Biochemist: The target is a bacterial TIGR04076 family protein, and the site spans several strands and their neighbouring loops. The binder is an antibody Fv.

Target: MNYTDNKVKVTVIESHCPKYKEGDVIRFVGSDLDKENSDNVCMVAMQAIYPFIYAFRRGGNLKNGPYQCIDCGETVKFNIEIDS

Starting design: VH: EVQLLESGGGLVQPGGSLRLSCAASGFTFSDYDMSWVRQAPGKGLEWVSSIGDNGINTYYADSVKGRFTISRDNSKNTLYLQMNSLRAEDTAVYYCARVPNANPEIPNYMDVWGQGTTVTVSS VL: QAVLTQPASLSASPGASASLTCTLRSGFSVDRHHIYWYQQKPGSPPQYLLRYDTDSNKQQGSGVPSRFSGSKDASANAGILLISGLQSEDEADYYCMIYHNLGRVFGGGTKLTVL

A model of the two together, with the target as the first chain:
């Protein structure tokens, strides 16, 4: 059984939430957040979108986006893609 | 020295096609995202397209979707723009630009630009 | 209506300061965007200057003098490029840019004249 574990880049593509700016990125290397190459990480946003991030890590065939979080009463939309 | 050199511009009739190339040197091409930006005569800058460092993720301005195709060949250190169904409004200088992909420079800006290649679409 | 609006021209004296604005259209908020700035001299490609989000989240382009700085005016919904200590070589076109919805959007540019 092959164990695919891709690097993943998450990009904010629309934000109505003060926590995120359009163009912010969040990067993953395997199971780890790449803290040095990521902008701010909201754990409520991660709860909402991490299942899709994990699917991309494991080679899942999903649309790149949009994926969204509605925490601040406002929408934040993300794009998720395999990273190099 | 980091360099980007565009080529393939020229005069073409409406409905025609051109393929632009951008030769990269002086850096590890496969570590960078790339973009095309155009500038019509006497006008401002317009983003056209971007491509991820592995060539998989591609993005286009609405004005060119379905007509232009961005691609790259990392083994040849070359970026491409295939332009089909050209229109008069596509007349511009086309620049290729390098997009850094590492912190602290969150990737979205263009740090190195080529000299540009001119595309003229007229009958 | 354009997403980013810049005045077409601006003049200032050598040694003075110039404040170049980049106003976002209604429906956009400057507080939700990084503002990127580029300089273009006649006959040359653009060059990256800087990115501004907040005083704690900004980035100066390589080799760009510290007399170039960014800020925001939230009440005007605008990004601002400040050039202090103007020199004749600062005469150029200046473009702002934002990332939006998987793409990038440029302002129309401001021609800065130093006289």

How should I read the comparisons?

Structural biologist: All structures and outcomes here are computed, not measured. H: and L: mark the binder's heavy and light chains, each numbered sequentially, and target residues have no prefix. Each step is compared with the baseline, the best design so far.

Biochemist: What does L:R32K do?

Structural biologist: It underperforms badly in silico. In CDR-L1, the arginine lies against C17 and P18 and hydrogen-bonds to the backbones of C17 and E22. Lysine yields no reliable pose, suggesting that positive charge alone is not enough.

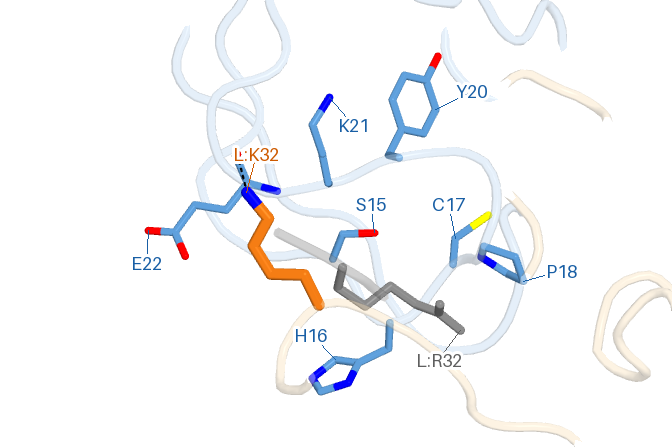
L:R32K near C17, P18 and E22, with the old side chain gray, the new orange and target residues blue. In every panel, a dashed line is a polar contact in that particular model; only those that persist from model to model count as bonds in the text.

Biochemist: And L:H33K with L:Y99F?

Structural biologist: The pair ties with the baseline, which stays. Lysine adds a salt bridge to E22, and phenylalanine in CDR-L3 still covers T11, E22 and G23. Lost heavy-chain contacts with R27 and V25 may offset the gain.

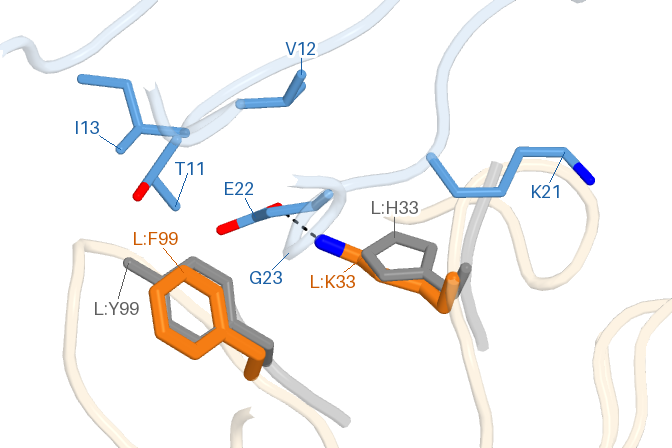
L:H33K and L:Y99F with T11, E22 and G23.

Biochemist: What about H:N57R with L:N101D?

Structural biologist: That underperforms by a wide margin. H:N57 in CDR-H2 normally hydrogen-bonds to E81, while L:N101 pairs backbones with I13. The variant cannot be placed confidently, and neither replacement can be singled out.

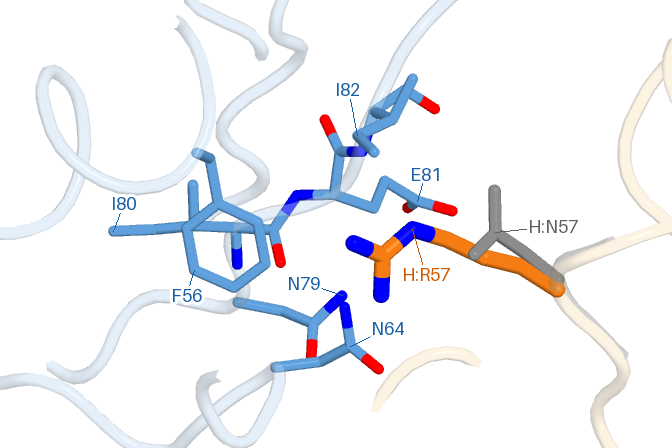
H:N57R overlaid on the baseline pose near E81.

Biochemist: L:R32V with L:H34K?

Structural biologist: It falls far short in silico, with no dependable pose. Valine lacks arginine's reach toward P18, and lysine puts a positive charge where L:H34 touches K21 and bonds to D24. Either could hurt.

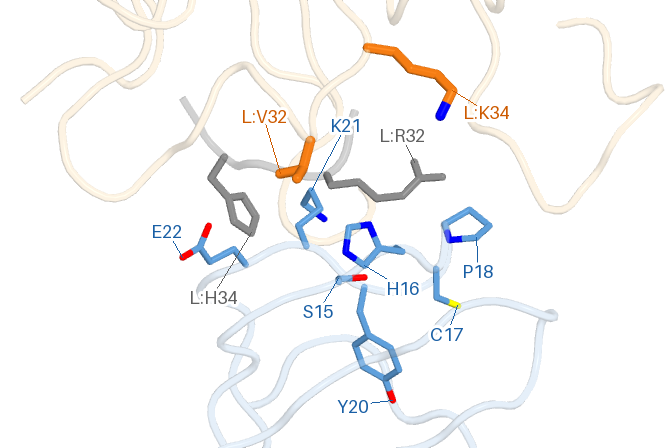
L:R32V and L:H34K beside C17, P18 and K21.

Biochemist: How do H:N108D and L:R32E fare?

Structural biologist: They underperform heavily. H:N108 in CDR-H3 bonds to the G23 backbone, and aspartate cannot donate a hydrogen bond. Glutamate may likewise suit the backbone around C17 poorly, though no trustworthy pose confirms either idea.

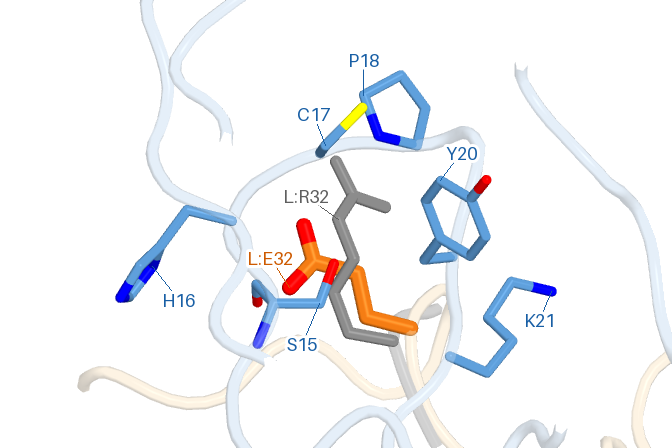
L:R32E overlaid on the baseline pose near C17 and P18.

Biochemist: And H:D53T alone?

Structural biologist: It comes out level and is not kept. Threonine removes a negative charge near D83 but gives up a hydrogen bond to S84, plausibly an even trade for CDR-H2.

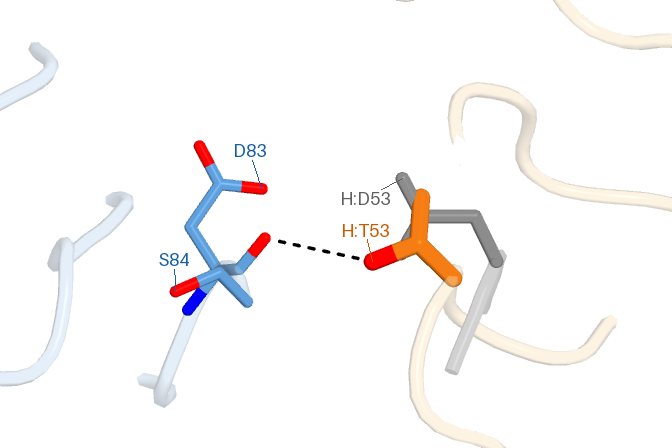
H:D53T beside D83 and S84.

Biochemist: What happens with L:R32N and L:H34Y?

Structural biologist: The variant greatly underperforms. Both replacements alter the CDR-L1 surface facing C17, P18, K21 and D24, and its placement is too uncertain to show new contacts.

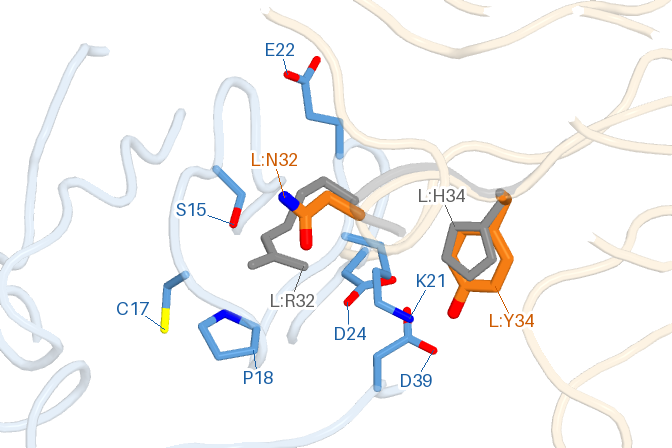
L:R32N and L:H34Y overlaid on the baseline pose near C17, K21 and D24.

Biochemist: And L:R32Y with L:H34Y?

Structural biologist: This also underperforms severely, without a credible pose. Two bulky rings may be hard to fit against that same target loop.

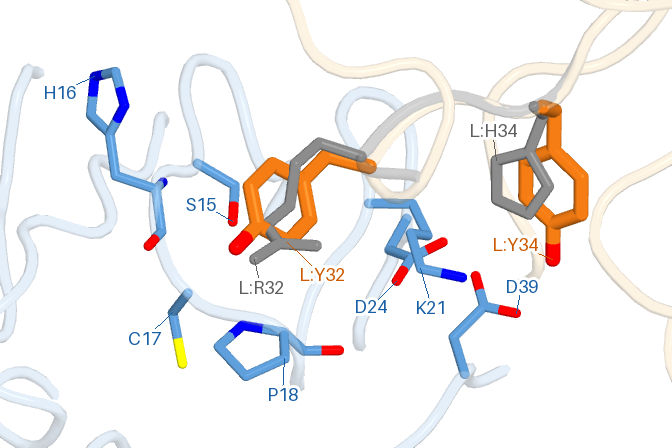
L:R32Y and L:H34Y overlaid on the baseline pose near P18, K21 and D24.

Biochemist: What does L:Y99L do?

Structural biologist: It outperforms in silico and becomes the baseline. Tyrosine covers T11, E22 and G23, whereas leucine touches only G23. However, L:L102 now reaches T11, and the L:N101 backbone bonds to E22. The smaller side chain may let CDR-L3 settle better, despite lost heavy-chain hydrogen bonds to E81, R27 and G23.

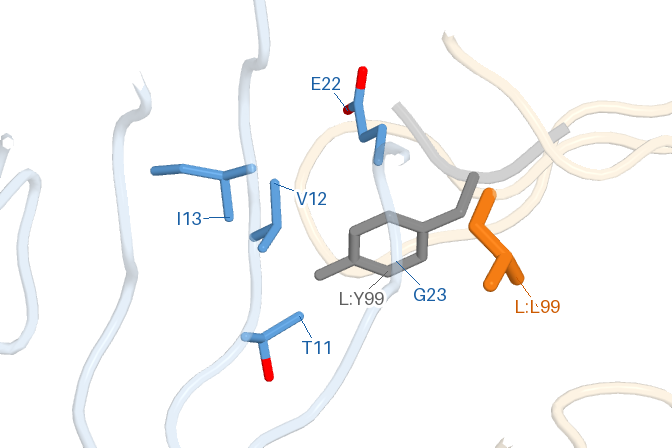
L:Y99L with T11, E22 and G23.

Biochemist: How about H:G52D with H:P107R?

Structural biologist: Together they outperform the baseline, and both carry forward. Neither original residue has a lasting target contact, nor does the new aspartate. The arginine in CDR-H3 rests on V25, bonds to the N37 backbone and forms a salt bridge with D39, despite the positive R27 nearby. That probably helps, although this step does not isolate it.

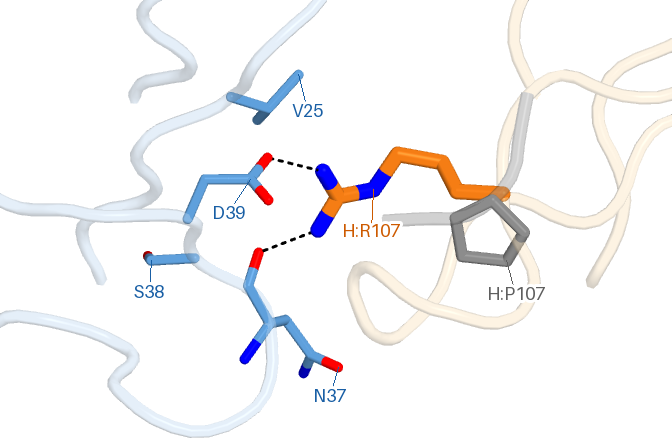
H:P107R with V25, N37 and D39.

Biochemist: Then H:R107N with L:D53I?

Structural biologist: They underperform sharply, leaving no reliable pose. The likely cost is two salt bridges, from H:R107 to D39 and from L:D53 in CDR-L2 to K21.

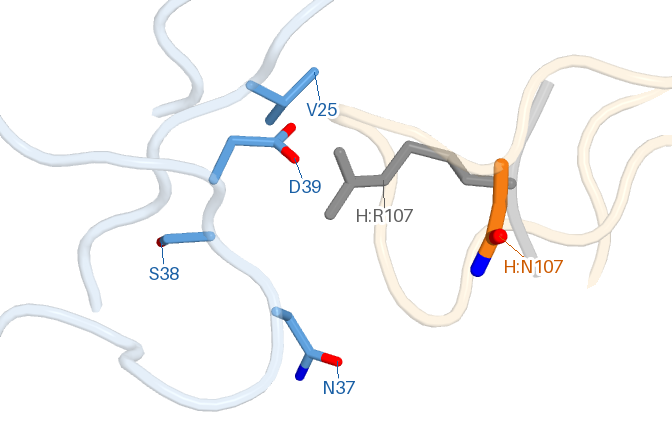
H:R107N overlaid on the baseline pose near V25 and D39.

Biochemist: L:D31Y with L:D53Y?

Structural biologist: That lands far below the baseline in silico. L:D31 only grazes K21, but L:D53 pairs with its charge. Tyrosines exchange both acids for bulk, which may explain why no convincing pose emerges.

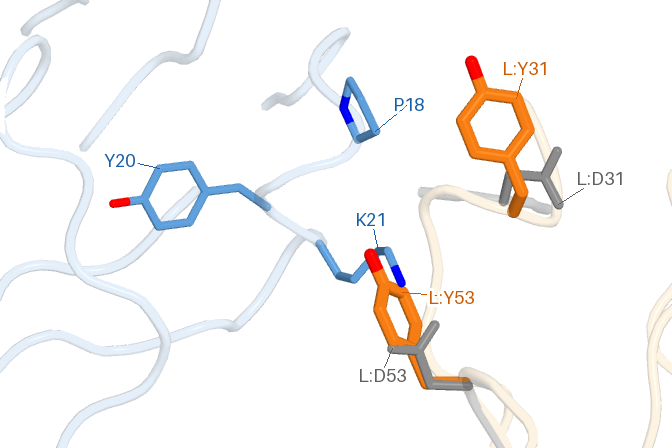
L:D31Y and L:D53Y overlaid on the baseline pose near K21.

Biochemist: What do L:R32N and L:H34Y do on the present baseline?

Structural biologist: Here they roughly match it, and are not kept. Asparagine gives up packing against P18 but hydrogen-bonds to S15 and the C17 and Y20 backbones. Tyrosine keeps histidine's contacts and adds packing against D24. The same pair fares badly on the starting design, so support elsewhere may now make it tolerable.

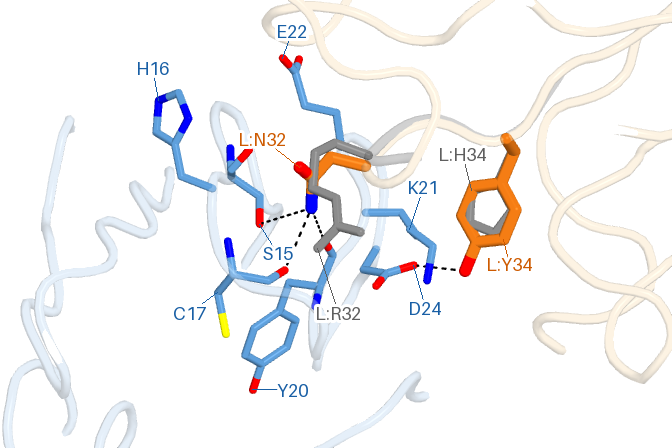
L:R32N and L:H34Y with S15, C17, Y20 and D24.

Biochemist: And H:A102L with L:H34Y?

Structural biologist: This combination outperforms in silico and is the new baseline. In CDR-H3, leucine lies against R27 and N37, which alanine hardly reaches. Tyrosine again covers K21 and D24, and L:R32 gains bonds to the P18 and Y20 backbones, while a few heavy-chain contacts disappear. Fuller packing may be the benefit, but neither replacement earns sole credit.

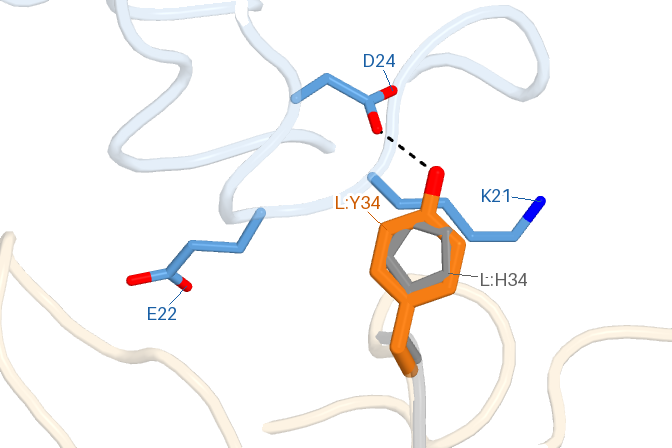
L:H34Y beside K21, E22 and D24.

Biochemist: What about L:L99N with L:L102N?

Structural biologist: The pair underperforms. Position L:99 now only brushes G23, and L:102 keeps N79 but loses T11 and I13. Polar amides seem less suited than leucines to this patch.

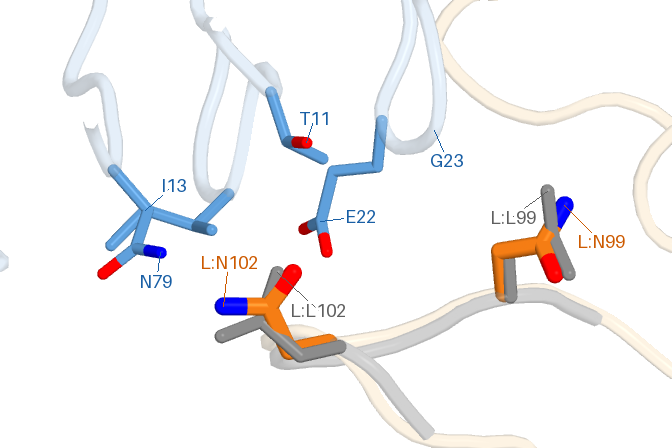
L:L99N and L:L102N with T11, I13, G23 and N79.

Biochemist: H:N103S with L:H33N?

Structural biologist: In silico, it underperforms too. The serine's backbone bonds to N37, but neighbouring H:L102 loses its packing on R27 and N37, and asparagine scarcely meets E22, where histidine rests. Either loss could matter.

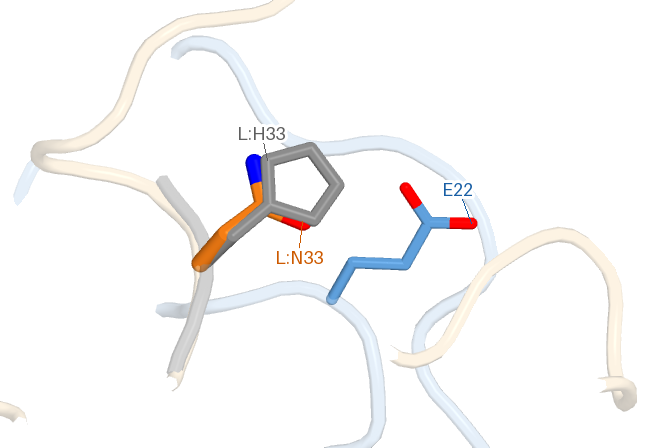
L:H33N beside E22.

Biochemist: How does H:R107N fare with L:Y34N?

Structural biologist: It underperforms the baseline. H:N107 loses V25 and the D39 salt bridge, while L:N34 keeps K21 but loses D24. Both asparagines appear too short for those partners.

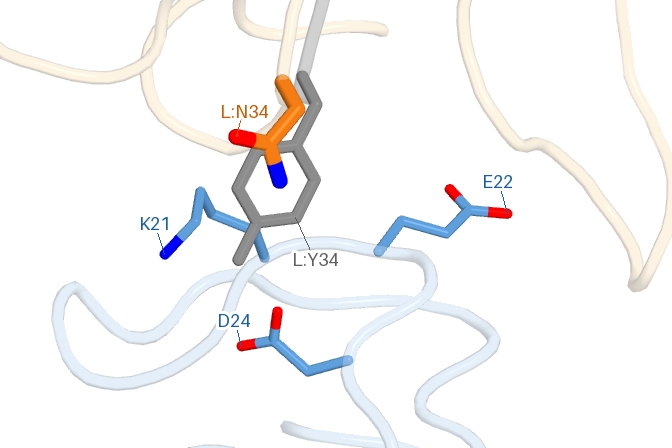
L:Y34N near K21 and D24.

Biochemist: And H:N54Q with H:L102T?

Structural biologist: The result is about even, so the baseline stands. Glutamine touches S84 just as asparagine does. Threonine largely lets go of R27 and N37, but nearby residues gain contacts with N37 and D39, perhaps compensating.

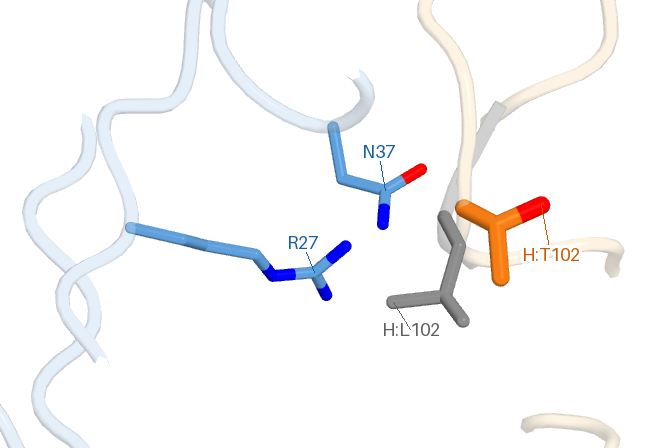
H:L102T near R27 and N37.

Biochemist: Which design ranks highest overall?

Structural biologist: The one carrying H:G52D, H:A102L, H:P107R, L:H34Y and L:Y99L. It far outperforms the start in silico, with a confidently predicted interface.

Final design: VH: EVQLLESGGGLVQPGGSLRLSCAASGFTFSDYDMSWVRQAPGKGLEWVSSIDDNGINTYYADSVKGRFTISRDNSKNTLYLQMNSLRAEDTAVYYCARVPNLNPEIRNYMDVWGQGTTVTVSS VL: QAVLTQPASLSASPGASASLTCTLRSGFSVDRHYIYWYQQKPGSPPQYLLRYDTDSNKQQGSGVPSRFSGSKDASANAGILLISGLQSEDEADYYCMILHNLGRVFGGGTKLTVL

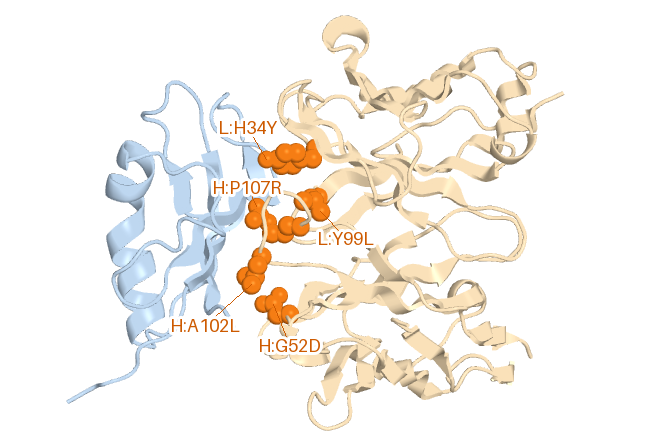
The whole final complex, target pale blue and binder pale orange, with side chains that differ from the start as orange spheres.

Biochemist: So what does this target want from a binder?

Structural biologist: Along S15 to D24, the predictions favor a hydrogen-bond donor at L:32, most safely arginine, with asparagine tolerated only in a stronger background. They favor histidine or possibly lysine at L:33 against E22, tyrosine at L:34 across K21 and D24, and aspartate at L:53 for K21. Leucines at L:99 and L:102 suit the patch around G23, T11 and I13.

On the heavy chain, they favor arginine at H:107 reaching V25 and D39, while polar CDR-H2 residues meet E81 and S84. Positions H:53, H:54 and H:102 appear more forgiving. Mostly through paired replacements, the predictions argue against removing the salt bridges to K21 and D39, making the CDR-L3 leucines polar, or shortening the side chains that reach E22 and D24.